# Mutations in a minibinder against the Catenulispora mini-circle protein

Target, the mini-circle protein from Catenulispora: MSDQGPPAVVAGEKDTLLTFMRYLREAIIRKAEGLPDDIARRSGLPTGASPLGLLKHLTGVEVVWLEWAFLGRDPFPELGMDVVETDTVASCVAAYRAAAARADAIWATLDDLDAVSAREDRTLRWILVHTVEELARHAGHMDVMREMIDGSAGR

Starting binder: NKEEEAEAIKELLKMAKRGPADEYLQEAIEYMEERGFNRNEMIRLASIALKIAKEETGDEKSLDFFKGVLLRLV

Folding the sequences together gives this model.
């Protein structure tokens, strides 16, 4: 895939932010999918984050604010970054795509960005903007790790 | 290091028994920052501590405490 910014969209607030979210998800997945499993498990940053650790963390992030906090659904998701020897690029990408797809289906049903979450007293607008922020920050971490591993650049 | 992390987890588990009041959550984050842990490390430590609390006691105050800490970090 080419190195491009988010697609142009003429849409309302929700759909504009969801477009950025989906762009960021694909950027993150693409950077992980190019790595051998053993390299993707290793810590690539001084902070101890690895490509697979970030995917596992973001899988939980796709759930915690929208499902657990806003909708009040249990259980509280795993948010850690620990990687085990059975984690593979394929398995972590598949889990992340599944969580993202479920989140998108939920977003499609939610129109009131001023609605307040069942838990933690946040607006849906805050959750949407924060999710974009979280994905962008970790996409940057993934970009740095991938460049350090093999010189790959781009979004 | 592992010794610093193990010590931090033990202290966080003690702090968690007080429950999830905002000042207690803030104290936990400040404690970890004062020990030199960055954001990703704090997420990892709190996640480990949450697992331990679930497995060993199931104490609802402690569970809610760690969920609160994690939500301030993510």
């Amino acid at each position: 895939m080419s190195d491009q910014g988010p697609p142009a969209v003429v849409a309302g607030e929700k759909d504009t932010l969801l477009t950025f979210m989906r762009y960021l998800r694909e950027a993150i997945i693409r950077k992980a999918e190019g790595l051998p499993d053993d390299i993707a498990r290793r810590s690539g940053l001084p902070t101890g984050a690895s490509p697979l650790g970030l995917l596992k963390h973001l899988t939980g992030v796709e759930v915690v604010w929208l499902e657990w906090a806003f909708l009040g659904r249990d259980p509280f998701p795993e948010l850690g970054m620990d990687v085990v020897e059975t984690d593979t690029v394929a398995s972590c990408v598949a889990a992340y795509r599944a969580a993202a797809a479920r989140a998108d289906a939920i977003w499609a049903t939610l129109d009131d960005l001023d609605a307040v979450s069942a838990r933690e007293d946040r607006t849906l607008r805050w959750i949407l903007v924060h999710t974009v922020e979280e994905l962008a920050r970790h996409a940057g971490h993934m970009d740095v790790m991938r460049e350090m591993i093999d010189g790959s650049a781009g979004r | 290091n592992k010794e610093e992390e193990a010590e931090a987890i033990k202290e966080l588990l003690k702090m968690a028994k007080r429950g999830p009041a905002d000042e207690y959550l803030q104290e936990a984050i400040e404690y970890m920052e004062e020990r030199g842990f960055n954001r990703n490390e704090m997420i990892r430590l709190a996640s480990i501590a949450l697992k331990i609390a679930k497995e060993e006691t199931g104490d609802e105050k402690s569970l809610d405490f760690f969920k609160g800490v994690l939500l301030r970090l993510v």

All structures and binding effects described here are computed predictions that would need to be confirmed by experiment.

(1) If E41A and L70F are applied to the starting binder, the first template, predicted binding goes down. In helix 3, A41 rests against target T47, which E41 only grazes. In helix 4, F70 meets target F76 and L79, as leucine does. Binder R44 and V74 gain contacts, but binder S47 loses its hydrogen bond to the target G80 backbone, so the bulkier ring may shift the fit.

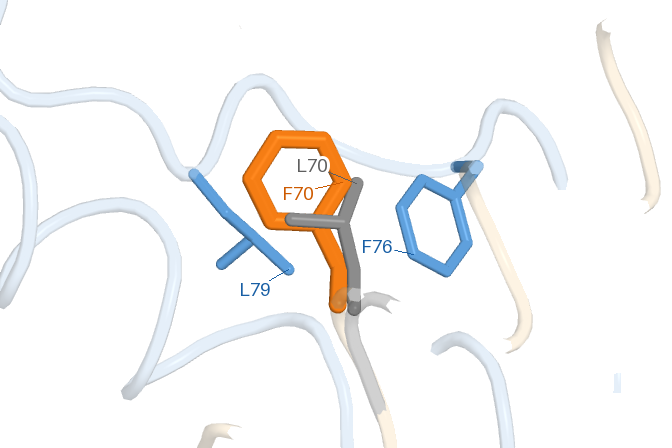
L70F beside target F76 and L79, with the old side chain in gray, the new one in orange and target residues in blue. In every panel, a dashed line is a polar contact in that particular model; only those that persist from model to model count as bonds in the text.

(2) With R39K and N40Q in place, the binder is predicted to match the template, which is retained. In helix 3, K39 gives up arginine's salt bridge to target E134 and stays near the positive target R137. Q40 keeps the contact with target M81 and adds a hydrogen bond to target T47, while binder R44 pairs with target D82. These gains and losses may cancel.

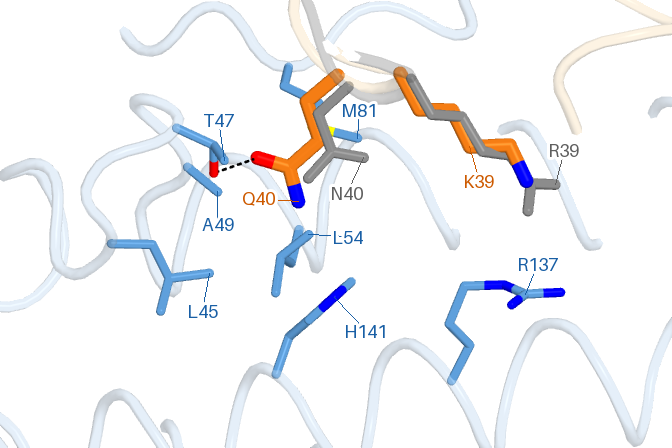
R39K and N40Q near target T47, M81 and R137.

(3) I48K and L71I probably leave the binder holding the target more tightly, according to the prediction, and this variant becomes the template. Position 48, in helix 3, only brushes target D82 with either side chain. In helix 4, I71 keeps leucine's contacts with target W65, W68 and E120 and exchanges target F76 for V64. The β-branched isoleucine may suit this largely nonpolar patch better, although its effect is not isolated.

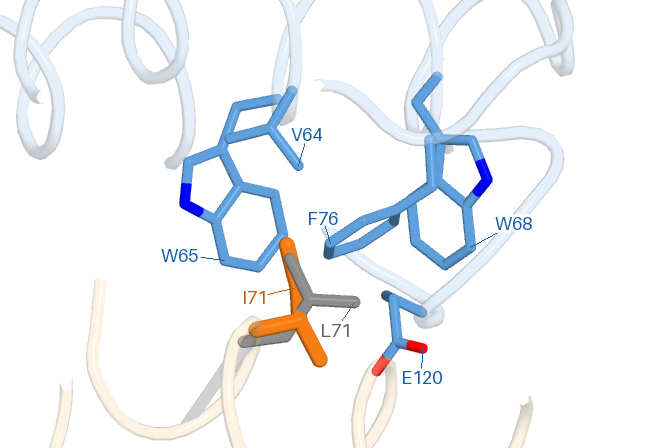
L71I among target V64, W65, W68, F76 and E120.

(4) The binder with N38S and N40F is expected to bind more avidly than the template, and both mutations are carried forward. Loop residue S38 makes less contact with target T47 than asparagine does. Whereas N40 meets only target M81, F40 also reaches target L45, L54, H138 and H141. Burying a ring among these side chains could help, but the gain cannot be assigned to either mutation alone.

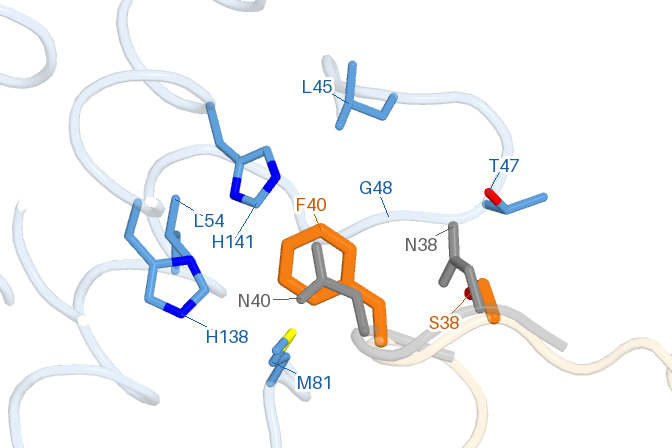
N38S and N40F with target L45, T47, L54, M81, H138 and H141.

(5) If F40D and E41Q are applied, predicted binding stays flat, and the template stands. D40 retains only target M81 from the ring's contacts, while Q41 lies against target T47 as E41 does in the template. The contacts do not explain why so much lost packing is tolerated. Either the ring is dispensable or E41Q compensates.

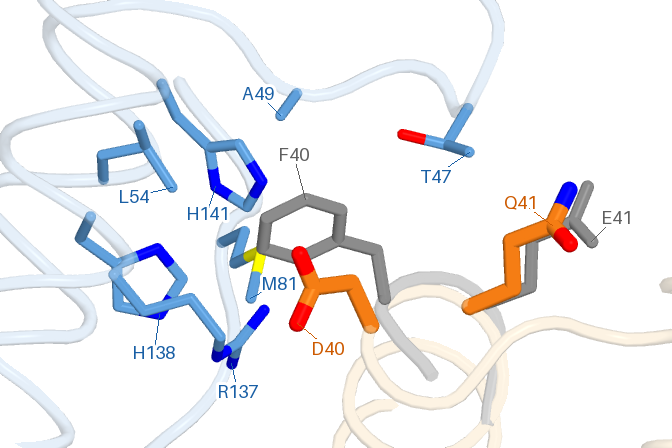
F40D and E41Q near target T47, L54, M81, H138 and H141.

(6) With F40D and I71L in place, the binder is predicted to underperform the template. D40 again sheds most of the ring's packing, though here it forms a salt bridge with target R137. L71 returns from target V64 to F76. Because F40D is tolerated in variant 5, the reversion at position 71 is the likelier cause, in agreement with variant 3.

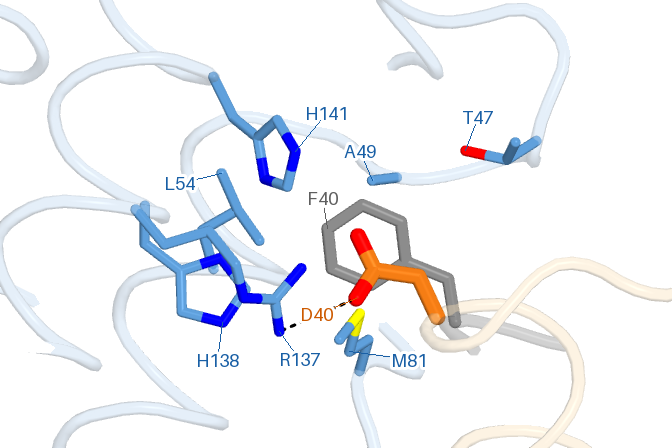
F40D near target L54, M81, R137, H138 and H141.

(7) I71Y and V74S are predicted to leave the binder attached far less tightly. Y71 keeps target W65 and W68 and hydrogen-bonds to target E120, but loses target V64. At the binder's C-terminus, S74 preserves valine's contact with target L79 and its backbone hydrogen bond to target H130. Binder S47 switches its hydrogen bond from target G80 to E78, and binder E41 leaves target T47. An oversized tyrosine, a more polar terminus or both may be responsible.

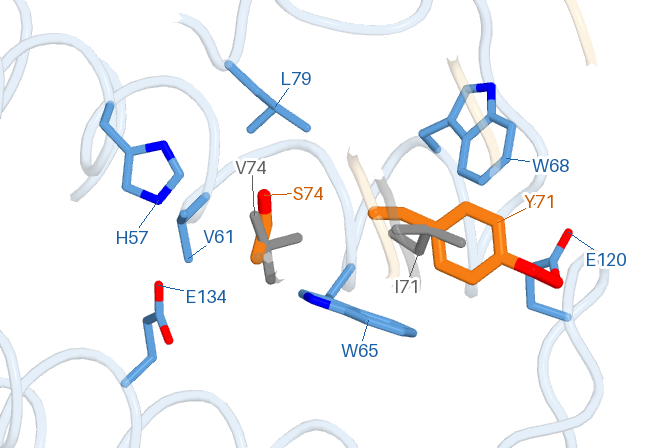
I71Y and V74S with target W65, W68, L79 and E120.

(8) The binder with F40L and L70R is expected to bind far less avidly than the template. L40 reaches only target M81 and H141. R70 still lies on target F76 but brings a charge to a previously nonpolar contact, which plausibly carries a desolvation cost. Binder I71 and V74 pick up target F76 and H57, respectively, while the bond from binder S47 to target G80 disappears.

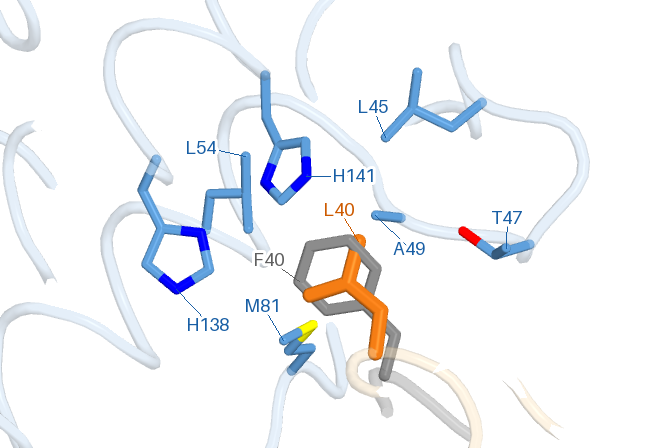
F40L among target L45, L54, M81, H138 and H141.

(9) If S38Y and F40L are applied, computed binding is about the same, and neither is adopted. Y38 leans on target T47, which serine hardly reaches, and L40 keeps only target M81. Unless the tyrosine offsets a loss, leucine is acceptable at position 40, which points to L70R as the main liability in variant 8.

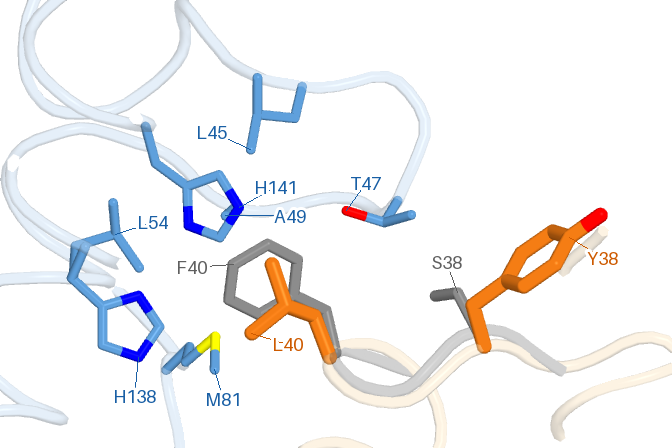
S38Y and F40L near target L45, T47, L54 and M81.

(10) With R44A and L70F in place, the modelled binder underperforms the template. In helix 3, A44 drops arginine's faint contacts with target T47, G48 and D82. F70 touches target L79 as well as F76, but binder I71 moves from target V64 to F76, and binder S47 loses target G80. The resemblance to variant 1 suggests that a ring at position 70 disturbs neighboring contacts.

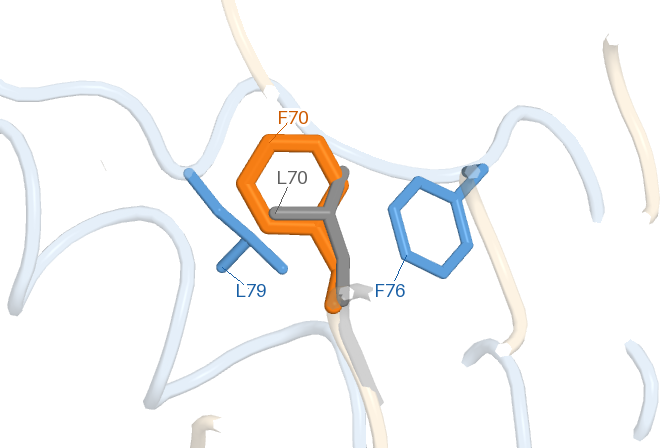
L70F next to target F76 and L79.

(11) R39P and L50M probably leave binding just as tight in the model, so the template is unchanged. P39 has no lasting target contact, which removes both the salt bridge to target E134 and the like-charge approach to target R137. That attraction and repulsion may roughly balance. In helix 3, M50 only skims target F76, like the template's leucine.

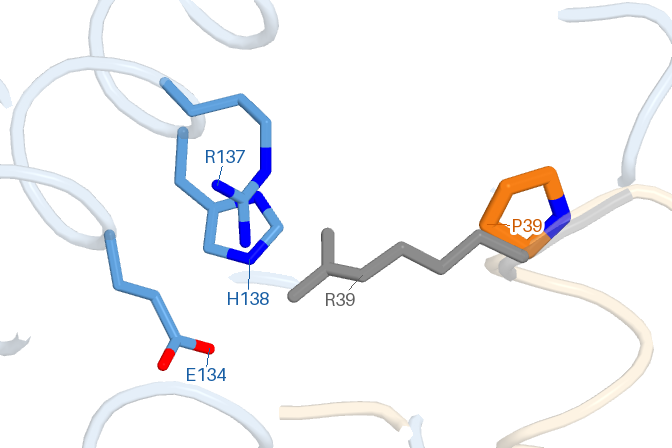
R39P near target E134, R137 and H138.

(12) The binder with R39M and I43L is expected to bind as avidly as the template, which is kept. M39 loses the salt bridge to target E134 and finds no stable partner, again suggesting that arginine contributes little overall. In helix 3, L43 keeps isoleucine's contact with target H57 but not M81, a conservative exchange that appears tolerated.

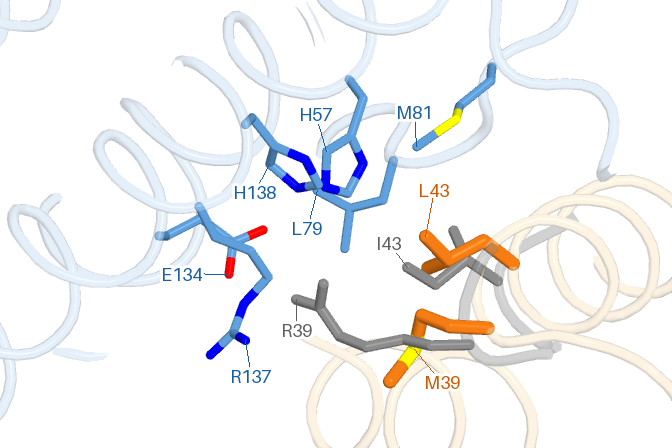
R39M and I43L with target H57, M81, E134 and R137.

(13) If R39K and L70K are applied, predicted binding falls steeply. K39 here preserves the salt bridge to target E134, still close to target R137. K70 lies across target F76 and L79, while binder E41, I43 and S47 lose target T47, H57 and G80, respectively. Since R39K is tolerated in variant 2, the likely cause is a positive charge on the nonpolar surface facing position 70.

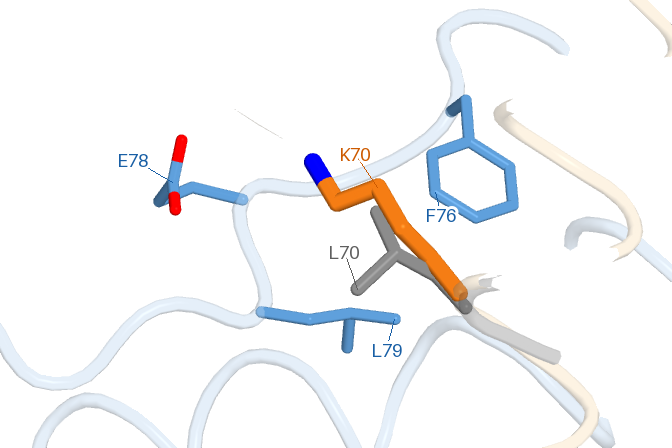
L70K beside target F76, E78 and L79.

(14) With R44N and L50F in place, the binder is predicted to outperform the template and replaces it. Where arginine makes only glancing contacts, the shorter N44 sits against target M81 and hydrogen-bonds to its backbone. F50 settles onto target F76, which leucine and methionine scarcely reach in the preceding template and variant 11. The new hydrogen bond, the aromatic packing or both may account for the gain.

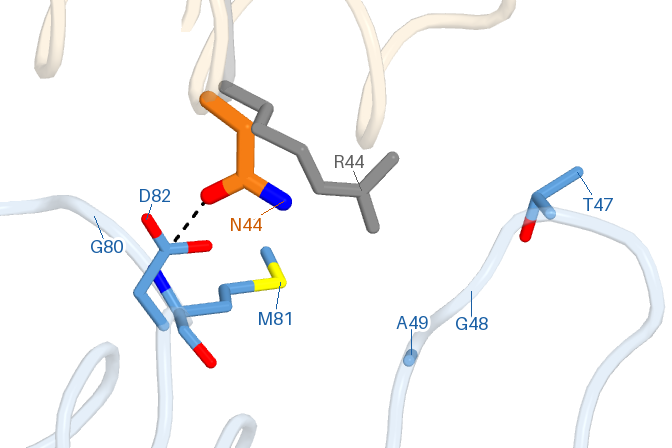
R44N near target T47, G48, M81 and D82.

(15) N44T and I71F are predicted to leave the binder holding the target less tightly. T44 loses the backbone hydrogen bond and is only in marginal contact with target M81 and D82. F71 keeps all of isoleucine's partners and adds target A69, and binder V74 gains target W65. The extra packing may fail to repay the lost bond, or the ring may itself fit poorly.

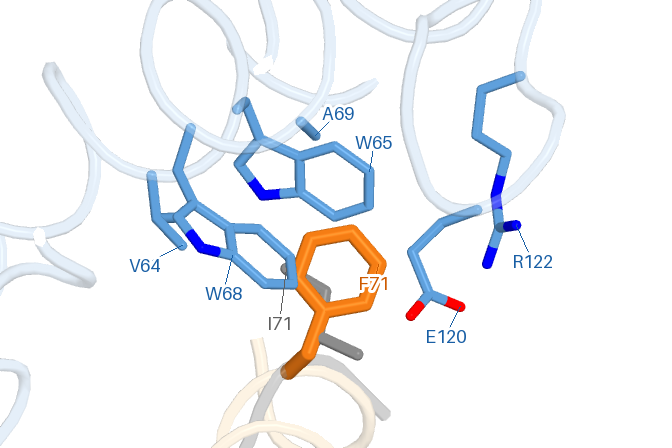
I71F among target V64, W65, W68, A69 and E120.

(16) The binder with S47I and F50N is expected to bind less avidly than the template. In helix 3, I47 has no hydroxyl to offer the target G80 backbone, and the small, polar N50 no longer reaches target F76. Binder S38 and I43 also lose target T47 and H57, and binder N44 loses its hydrogen bond to target M81. Together the mutations appear to loosen the seating of this helix.

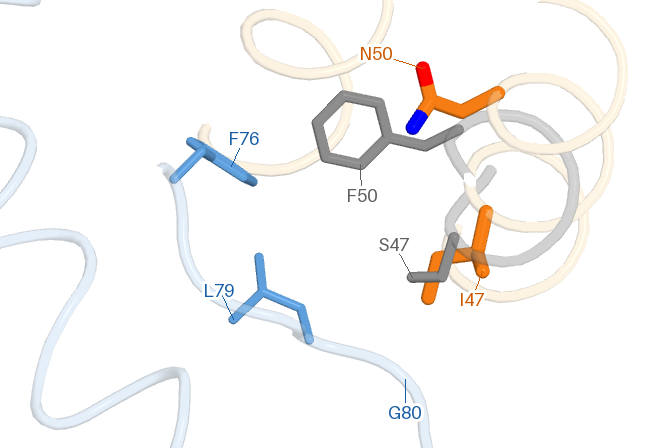
S47I and F50N near target F76, L79 and G80.

(17) If K10E and F40E are applied, predicted binding stays level, and the template is retained. Position 10, in helix 1, has no persistent target contact before or after. E40 keeps target M81 but gives up target L45, A49, L54, H138 and H141. Binder N44 gains a hydrogen bond to target D82, and binder S38 leaves target T47. As in variants 5 and 9, the ring seems to matter less than its contacts suggest.

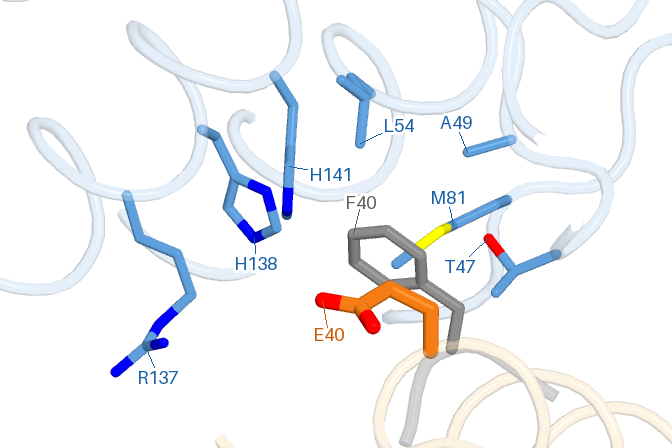
F40E near target A49, L54, M81, H138 and H141.

The best design is variant 14, which carries N38S, N40F, R44N, I48K, L50F and L71I. It is predicted to bind far better than the starting binder, and its interface is modelled with confidence.

Final binder: NKEEEAEAIKELLKMAKRGPADEYLQEAIEYMEERGFSRFEMINLASKAFKIAKEETGDEKSLDFFKGVLIRLV

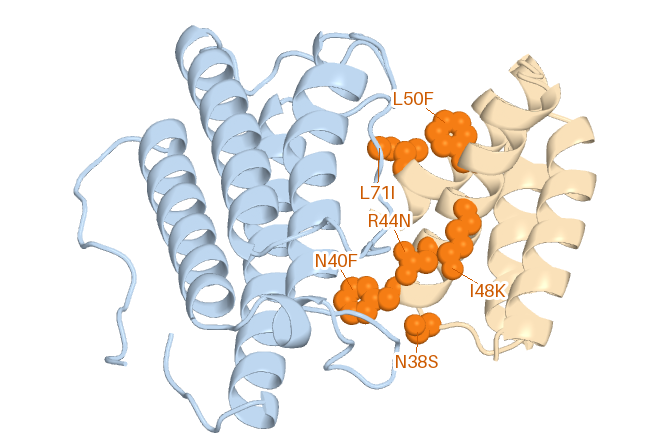
The final complex, with the target in pale blue, the binder in pale orange and the side chains that differ from the start as orange spheres.

The predictions favor a binder that covers the target's nonpolar surface with well-sized side chains from helices 3 and 4. Leucine is preferred at position 70, against target F76, and isoleucine at 71, against target V64, W65, W68 and E120. Phenylalanine at 50, also on target F76, is favored jointly with asparagine at 44, which bonds to the target M81 backbone. A small hydrogen-bonding residue appears to suit position 47, since every variant that loses the serine's bond to target G80 fares worse. Binder I43, K67 and V74 supply further packing, and binder K54 forms a salt bridge with target E78.

The start of helix 3 is more permissive. F40 packs widely, yet aliphatic and acidic replacements can match it in the pairings tried, and position 39 does not appear to need its salt bridge. The predictions argue against a positive charge or a phenyl ring at position 70. On the more limited evidence of paired mutations, they also disfavor aromatic residues at 71, a polar residue at 50 or 74, and removal of the hydrogen bonds from positions 44 and 47 to the target backbone.